# Refining a minibinder against a DUF86 domain-containing protein

The target was a DUF86 domain-containing protein from Acidobacteriota: MKKPNDVDRLHHILDAIAKLEKYLKDFDFQKFQSDELTIDAVVRNVEIIGEAITCLDRGLKAKYPKIEWQFATAMRNRLIHGYFDVDAKIVWNTTQNDLPRLKAEVKEILEDLS

The starting design was an 86-residue minibinder: MLSKREEIEALLRGLVEAAERVAKEKGADVSAVLSAYRSFLSSGDDENAFANALFEFKIFFRRQPDEEAIFYFRETVAQLNRIEAQ

Folding the sequences together gives this model.
């Protein structure tokens, strides 16, 4: 209760994804790569997602082996160490191709836990 | 049988072979993938080196879209995750 449990962390992931969906509404890559403020906001939320995944219980993650858990943590580590030099195309592709799948996967975990 | 480390290395070697095959077919550069793989081999059980290697494989296969290679990558990650659970 004083620290996030796995359910709290899963909701933090969903909240961060929802923010990204809102920020990127009506964006394409050309608009994204030229919009420094939006890139910073997206990077921040991708970092939040990666941190939440890192903190999830290993036993929980073991129950869902098809989820690419390492991609989120590797992305976070790169963003922390040099997010100003991060390839905007990689960030964009993460938001368009990886996060929708992660959203569905996290919702499934939450349904299983309830 | 194989140790946990040996199983992980065998699975990553399979990914290297898949990346090299795709690179030949599409004229792609595997140097980042190979560098990350070698860094993992020279490290102990460094979780950051492992995650970085998987990241480089994923980016490589995404840039050279191949349905069979992407499927193989995802199945390999699932196997790696099961080994981690042991």
């Amino acid at each position: 209760m004083k620290k996030p449990n796995d359910v709290d962390r899963l909701h933090h992931i969903l909240d961060a994804i929802a923010k990204l969906e809102k920020y990127l509404k009506d964006f394409d890559f050309q608009k994204f790569q030229s919009d420094e403020l939006t890139i910073d906001a997206v990077v921040r939320n991708v970092e939040i997602i990666g941190e939440a995944i890192t903190c999830l219980d290993r036993g929980l993650k073991a129950k869902y082996p098809k989820i690419e858990w390492q991609f989120a943590t590797a992305m976070r580590n790169r963003l922390i160490h040099g997010y100003f030099d991060v390839d905007a195309k990689i960030v964009w592709n993460t938001t368009q191709n990886d996060l929708p799948r992660l959203k569905a996967e996290v919702k499934e975990i939450l349904e299983d836990l309830s | 049988m194989l140790s946990k480390r040996e199983e992980i290395e065998a699975l990553l070697r399979g990914l290297v072979e898949a990346a090299e095959r795709v690179a030949k077919e599409k004229g792609a550069d595997v140097s980042a993938v190979l560098s990350a793989y070698r860094s993992f081999l020279s490290s102990g059980d460094d979780e950051n080196a492992f995650a970085n290697a998987l990241f480089e494989f994923k980016i490589f296969f995404r840039r050279q879209p191949d349905e069979e290679a992407i499927f193989y990558f995802r199945e390999t990650v699932a196997q790696l995750n099961r080994i981690e659970a042991q």

The site comprised a target loop, Pro65 to Glu68, and the surrounding helices. Target Phe71, Ala74, Met75 and Ile90 formed a nonpolar patch, bordered by charged and polar residues including Glu68, Asn77, Arg78 and Asp98. Binder helix 3 lay across the patch, while helix 4 met the loop.

All structures and binding effects here were computed, not measured. Each round modified the best design so far, called the reference, and was compared with it. Every replacement was in the binder.

## 1. Glu47Gln/Glu75Asp/Glu84Asp

Glu47Gln/Glu75Asp/Glu84Asp was predicted to weaken binding greatly. In the starting design, binder Glu75 formed a salt bridge with target Lys66, while binder Glu47 and Glu84 lay at the edge of contact with target Arg58. The variant could not be placed reliably on the target. Removing one charge and shortening two acidic side chains may have reduced attraction to these basic residues, but no single replacement could be blamed. The starting design remained the reference.

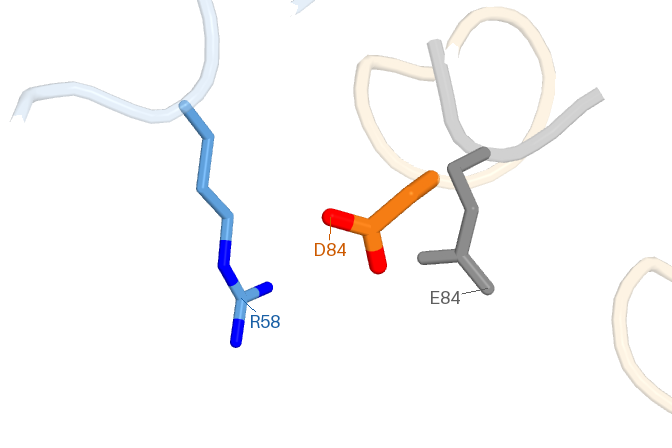
Glu84Asp near target Arg58, with the old side chain gray, the new one orange and the target residue blue. Dashes in these pictures mark polar contacts in a single prediction; only those that persist from model to model count as bonds in the text.

## 2. Phe57Ile/Ala78Thr

Phe57Ile/Ala78Thr outperformed the reference in silico, and both replacements were carried forward. Binder position 57, on helix 3, had no persistent target contact with either side chain. On helix 4, Ala78 had rested against target Pro65 and Lys66, whereas Thr78 met only Pro65. The larger threonine may have fitted the loop better, or isoleucine may have adjusted the binder's own packing; the contacts did not settle the matter.

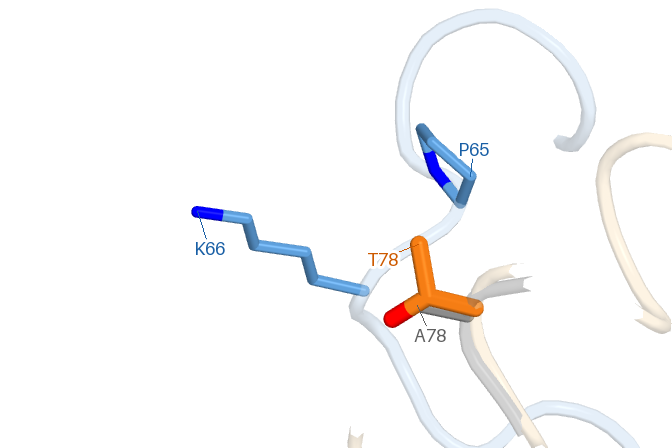
Ala78Thr beside target Pro65 and Lys66.

## 3. Ile59Val

Ile59Val made the design less likely to bind, by the model, and was dropped. Ile59, on binder helix 3, had only grazed target Phe71 and Ile90. Valine, though one carbon smaller, packed against Ile90, so the contacts did not explain the loss. Its lower preference for helices was one possible cause.

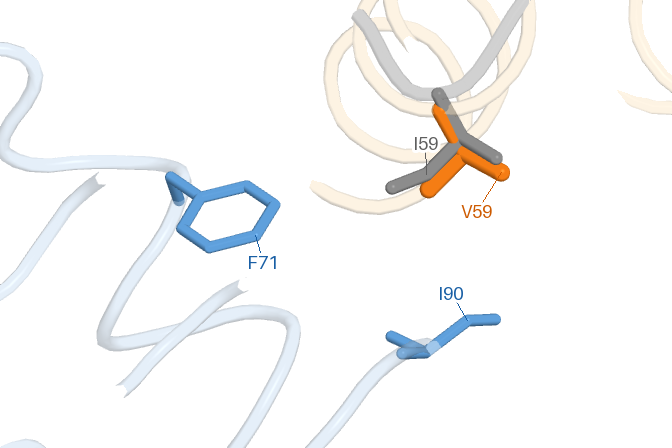
Ile59Val with target Phe71 and Ile90.

## 4. Asn48Asp

Asn48Asp was predicted to strengthen binding and joined the reference. This helix 3 residue hydrogen-bonded to target Asn77 both before and after. Aspartate has nearly the shape of asparagine, and its charged carboxylate may have been a better acceptor for the target's amide. An unfavorable approach between binder Lys58 and target Arg101, both positive, also disappeared and may have contributed.

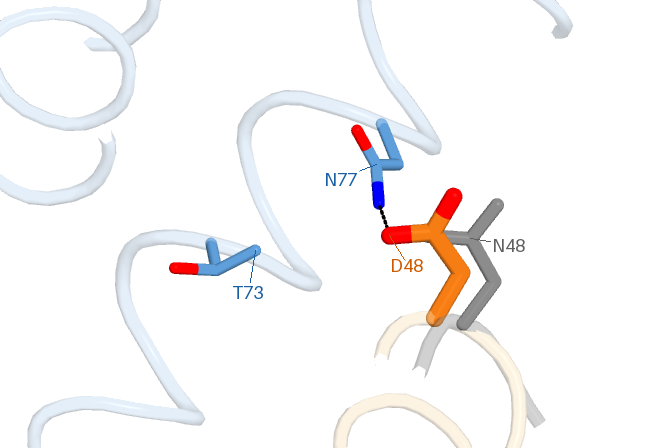
Asn48Asp near target Thr73 and Asn77.

## 5. Asp48Glu/Glu56Arg/Arg62Glu

Asp48Glu/Glu56Arg/Arg62Glu, all on helix 3, underperformed in silico and was set aside. The longer Glu48 lost the hydrogen bond to target Asn77. The two charge reversals turned salt bridges into like-charge pairs, placing binder Arg56 near target Arg78 and binder Glu62 near target Asp98. New bridges, from Arg56 to target Asp85 and from binder Arg74 to target Glu68, apparently did not compensate, although the separate costs were unknown.

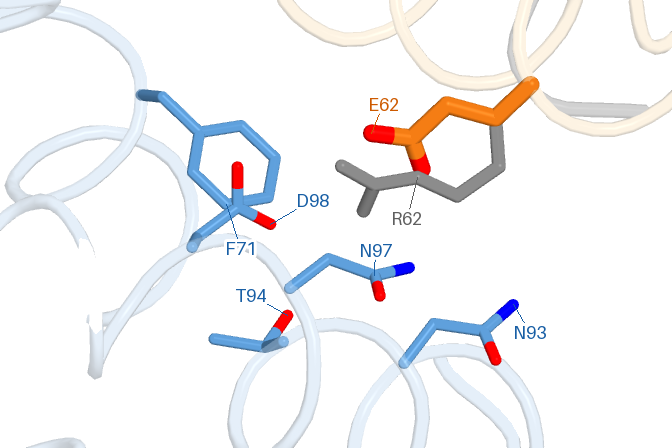
Arg62Glu among target Phe71, Asn93, Thr94, Asn97 and Asp98.

## 6. Glu56Asp/Arg82Glu

Glu56Asp/Arg82Glu was expected to hurt binding substantially, so the reference stood. Binder Asp56 still paired with target Arg78, and Glu82 on helix 4 still leaned on target Pro65. The differences lay nearby: binder Asn52 lost its hydrogen bond to Arg78, and binder Lys58 again approached target Arg101. The shorter acid may have disturbed the network around Arg78, but this round alone could not separate the replacements.

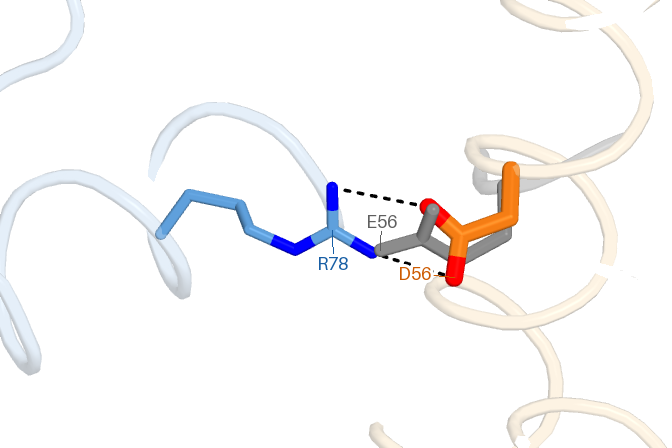
Glu56Asp beside target Arg78.

## 7. Phe55Leu

With Phe55Leu, the model rated the design much less likely to bind, and it was not kept. From the middle of binder helix 3, Phe55 had contacted target Phe71, Ala74, Met75, Arg78 and Ile90. Leucine retained all but Ile90, and binder Ala51 also lost contact with target Gln70. Being hydrophobic was apparently insufficient here: the broad aromatic ring probably covered the patch more fully than a smaller, branched side chain could.

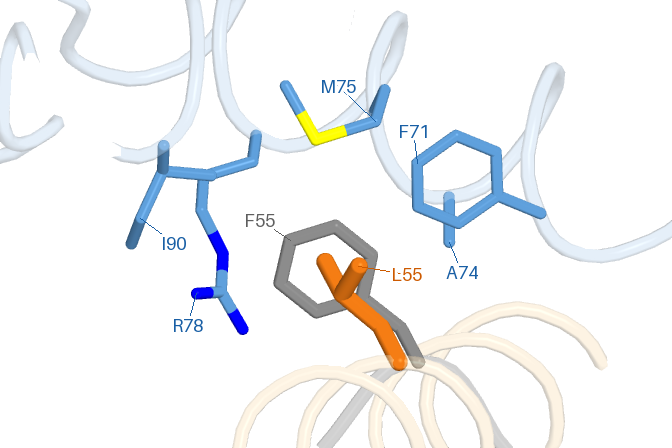
Phe55Leu with target Phe71, Ala74, Met75, Arg78 and Ile90.

## 8. Glu56Asp

Glu56Asp alone was predicted to weaken binding sharply and was discarded. The salt bridge to target Arg78 survived, but binder Asn52 again lost its hydrogen bond to that arginine, and binder Phe55 lost contact with target Ile90. This replacement was therefore enough to produce a loss like that in round 6. Aspartate is one methylene shorter than glutamate, and maintaining the bridge may have pulled neighboring contacts out of alignment.

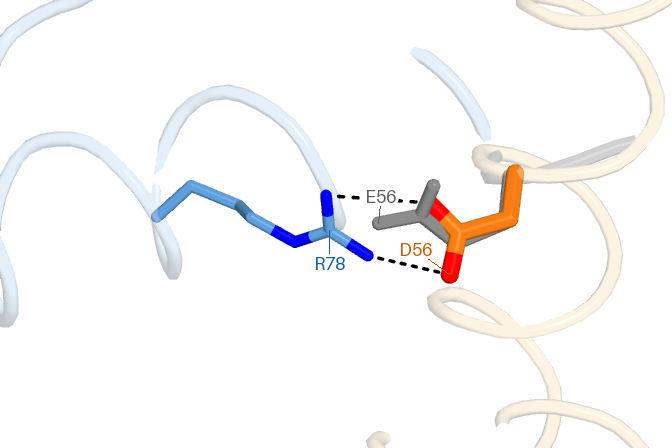
Glu56Asp and target Arg78.

## 9. Glu47Asp/Ala51Arg/Glu56Lys

Glu47Asp/Ala51Arg/Glu56Lys underperformed badly in silico, leaving the reference unchanged. The binder adopted a different orientation, and its position 47 lost the salt bridge it made with target Arg58 in the reference. Binder Ala51 had fitted against target Gln70 and Ala74, whereas Arg51 merely brushed target Arg76, Asn77, Ile80 and His81. Binder position 56 left target Arg78 and paired with the target's own Glu47. A bulky residue in a close-packed spot, together with a reversed charge, plausibly disfavored the original arrangement.

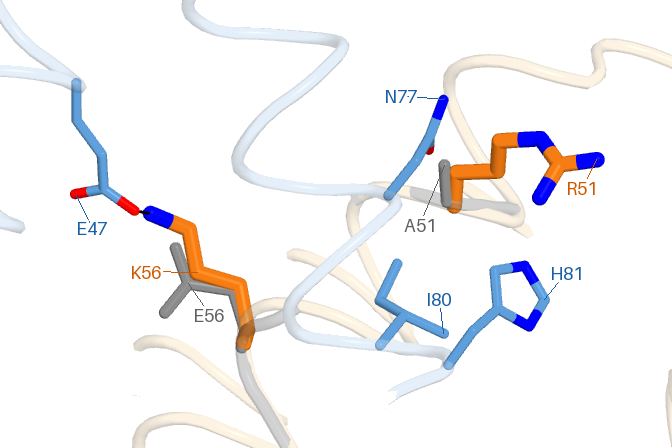
Ala51Arg/Glu56Lys with target Glu47, Asn77, Ile80 and His81, the old binder superimposed on the new pose.

## 10. Glu47Trp/Arg82Lys

Glu47Trp/Arg82Lys was far less likely to bind, according to the model, and was rejected. Tryptophan gave up the salt bridge to target Arg58 without finding another lasting contact, while Lys82 preserved the packing against target Pro65. Contacts from binder Ala51 to target Gln70 and binder Phe55 to target Ile90 also vanished. Losing the acid was a plausible cause, though a cost from lysine could not be excluded.

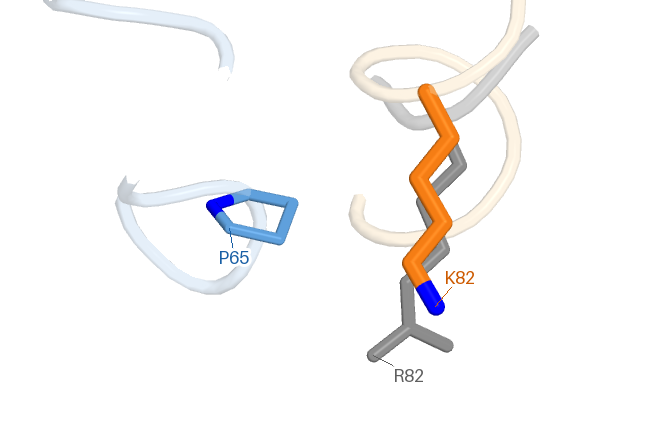
Arg82Lys next to target Pro65.

## 11. Leu54Ile/Phe55Leu/Lys58Ala

Leu54Ile/Phe55Leu/Lys58Ala was expected to hurt binding severely and went no further. In the reference, binder Leu54 lay against target Gln70, Phe55 covered the nonpolar patch, and Lys58 bridged target Glu68 and Asp98 while touching Phe71. Lysine suited that spot because it combines a hydrocarbon stem with a charged tip. No dependable arrangement of the variant complex emerged. Since Phe55Leu had been costly alone, the roles of the other replacements remained uncertain.

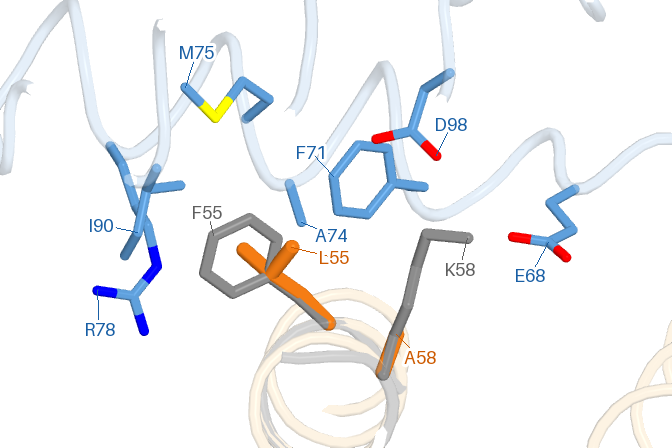
Phe55Leu/Lys58Ala near target Glu68, Phe71, Met75, Arg78, Ile90 and Asp98, with the variant superimposed on the earlier design's pose.

## 12. Met1His/Pro65Gln/Leu80Ile

Met1His/Pro65Gln/Leu80Ile was more likely to bind, by the model, and became the reference. Binder positions 1 and 65 lay in loops and had no regular target contact before or after. On helix 4, Ile80 just reached target Gln70, where leucine had made no lasting contact. Binder Thr78 gained packing against target Lys66, while binder Phe50 and Arg62 lost theirs against target Gln70 and Asn93, respectively. These mixed shifts offered no clear explanation for the gain.

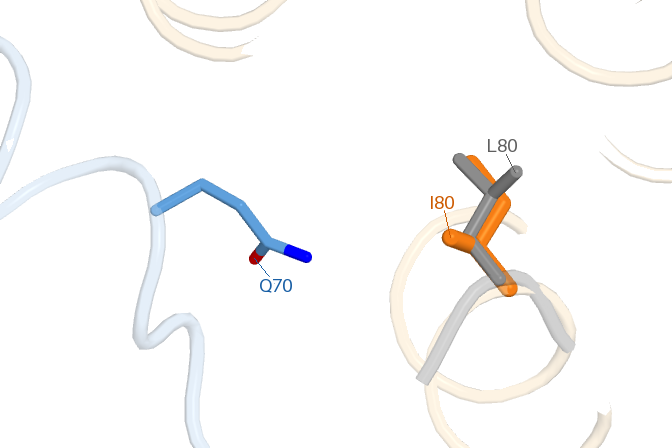
Leu80Ile near target Gln70.

## 13. Arg62Glu/Thr78Ala

Arg62Glu/Thr78Ala was predicted to weaken binding greatly, and neither replacement was retained. As in round 5, binder Glu62 faced target Asp98 with a like charge where arginine had formed a salt bridge. Restoring alanine at binder position 78 kept the contact with target Lys66 but lost that with Pro65. Both repulsion and reduced packing could have contributed.

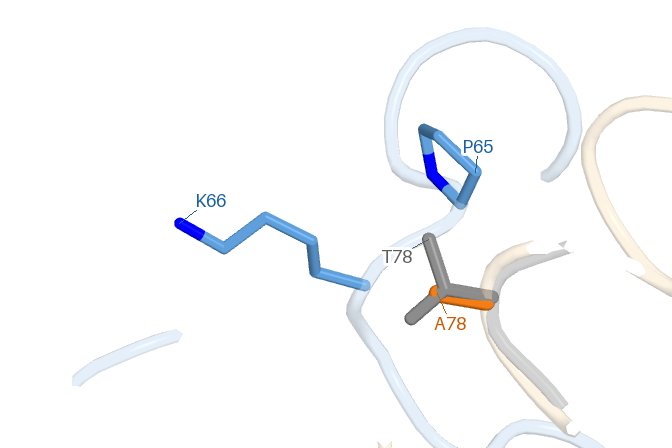
Thr78Ala beside target Pro65 and Lys66.

## 14. Asn52Asp

Asn52Asp left predicted binding about the same, and the reference kept asparagine. The hydrogen bond from this helix 3 position to target Arg78 became a salt bridge. Because binder Glu56 already paired with that arginine, a second acid may have added little beyond the cost of shedding water and sitting near another negative charge. The exchange favored at position 48 was thus no general recipe.

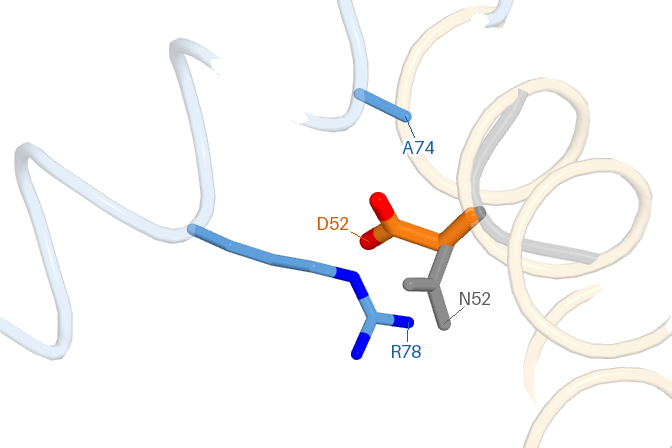
Asn52Asp with target Ala74 and Arg78.

## 15. Asn81Tyr

Asn81Tyr underperformed by a wide margin in silico and was dropped. On binder helix 4, Asn81 had hydrogen-bonded to the backbone of target Pro65 and Ile67, and to target Gln70, while packing against Pro65. With tyrosine, the model found no trustworthy placement for the binder. A compact amide can donate and accept hydrogen bonds at close range, and the large ring probably could neither fit nor reproduce that pattern.

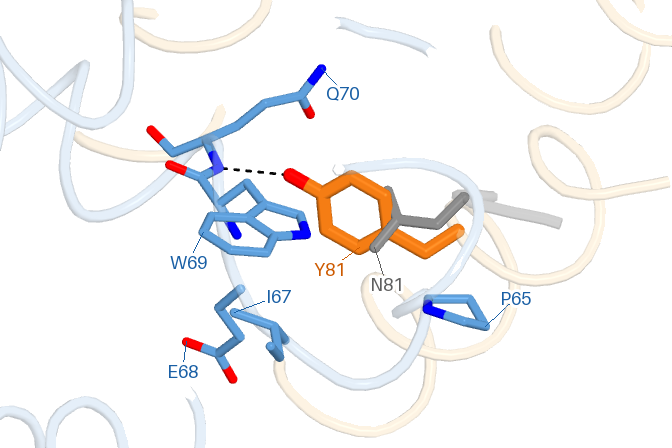
Asn81Tyr among target Pro65, Ile67, Glu68, Trp69 and Gln70.

## 16. Glu56Asn/Ala85Val

Glu56Asn/Ala85Val was expected to hurt binding and was not adopted. At binder position 56, the salt bridge to target Arg78 became a hydrogen bond. Val85 on helix 4 touched target Ala62 just as alanine had, and binder Ile59 gained packing against target Ile90. The missing charge was a reasonable explanation, although valine's effect was not isolated.

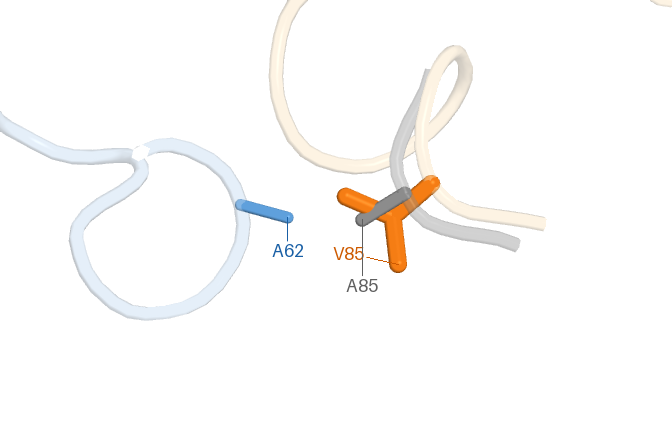
Ala85Val next to target Ala62.

## 17. Arg5Leu/Glu56Asp/Arg82Glu

By the model, Arg5Leu/Glu56Asp/Arg82Glu was less likely to bind, so the reference held. Binder position 5, on helix 1, had no stable target contact in either form. Asp56 and Glu82 kept their respective target partners, Arg78 and Pro65. Binder Lys58 lost packing against target Phe71, while binder Asp48 gained some against target Asn77. The shortened acid may again have contributed. The loss was milder than in round 6, but the reference had changed, so Arg5Leu could not be credited.

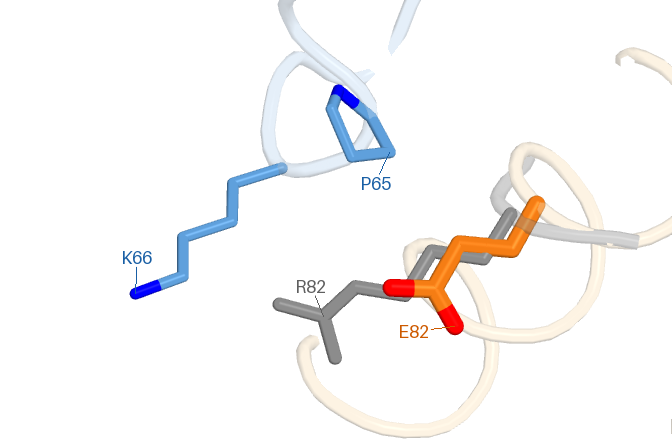
Arg82Glu near target Pro65 and Lys66.

## 18. Glu47Leu

Glu47Leu was predicted to weaken binding and was left out. Leucine removed the salt bridge from binder helix 3 to target Arg58 and made no sustained contact in its place. Together with the earlier variants carrying glutamine, aspartate or tryptophan here, this suggested that both glutamate's charge and its reach mattered, although only leucine was tested alone.

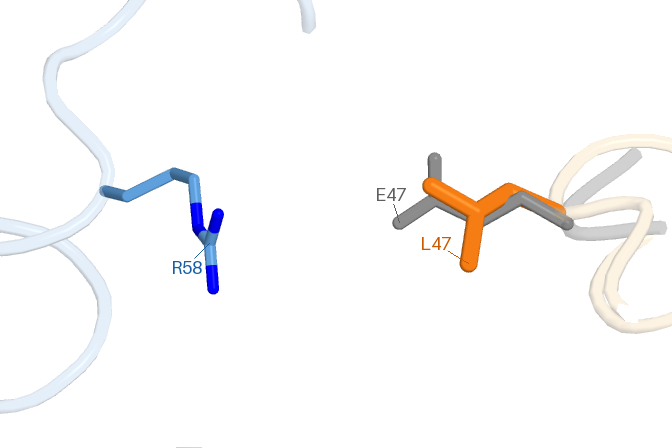
Glu47Leu beside target Arg58.

## The resulting design

The best design came from round 12 and carried Met1His/Asn48Asp/Phe57Ile/Pro65Gln/Ala78Thr/Leu80Ile. It far outperformed the starting design in silico, and its interface was predicted with confidence.

Its sequence was: HLSKREEIEALLRGLVEAAERVAKEKGADVSAVLSAYRSFLSSGDDEDAFANALFEIKIFFRRQQDEEAIFYFRETVTQINRIEAQ

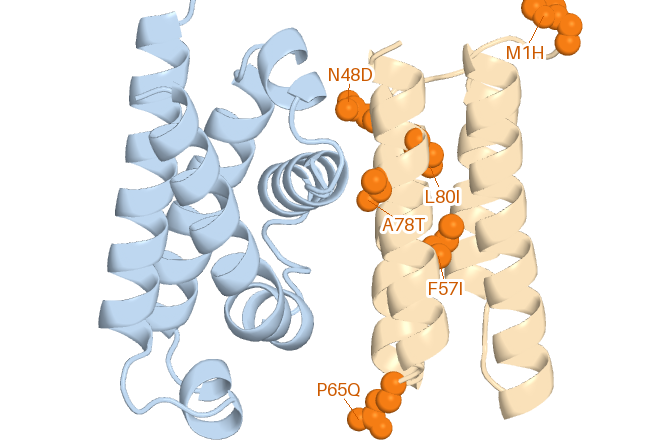
The final complex, with the target pale blue, the binder pale orange and side chains differing from the start shown as orange spheres.

## What this target wanted from a binder

The predictions favored an aromatic ring at binder position 55, covering target Phe71, Ala74 and Met75, and a compact amide at position 81, bonding to the target loop's backbone and Gln70. Around these, they favored acids of suitable length: binder Glu56 for target Arg78, Glu47 for target Arg58, and Asp48 for target Asn77. Binder position 52 accepted asparagine or aspartate, and position 59 preferred isoleucine to valine.

With less certainty, because these positions changed only in combinations, the predictions favored positive binder Lys58 and Arg62 facing the target's acidic Glu68 and Asp98 region, a small Ala51, and Thr78 against the target loop.

They disfavored shrinking the aromatic anchor, crowding positions 51 or 81, and reversing charges in established salt bridges. Even a conservative replacement such as Glu56Asp carried a large predicted cost, so matching the target's charge was not enough without the side-chain length to go with it.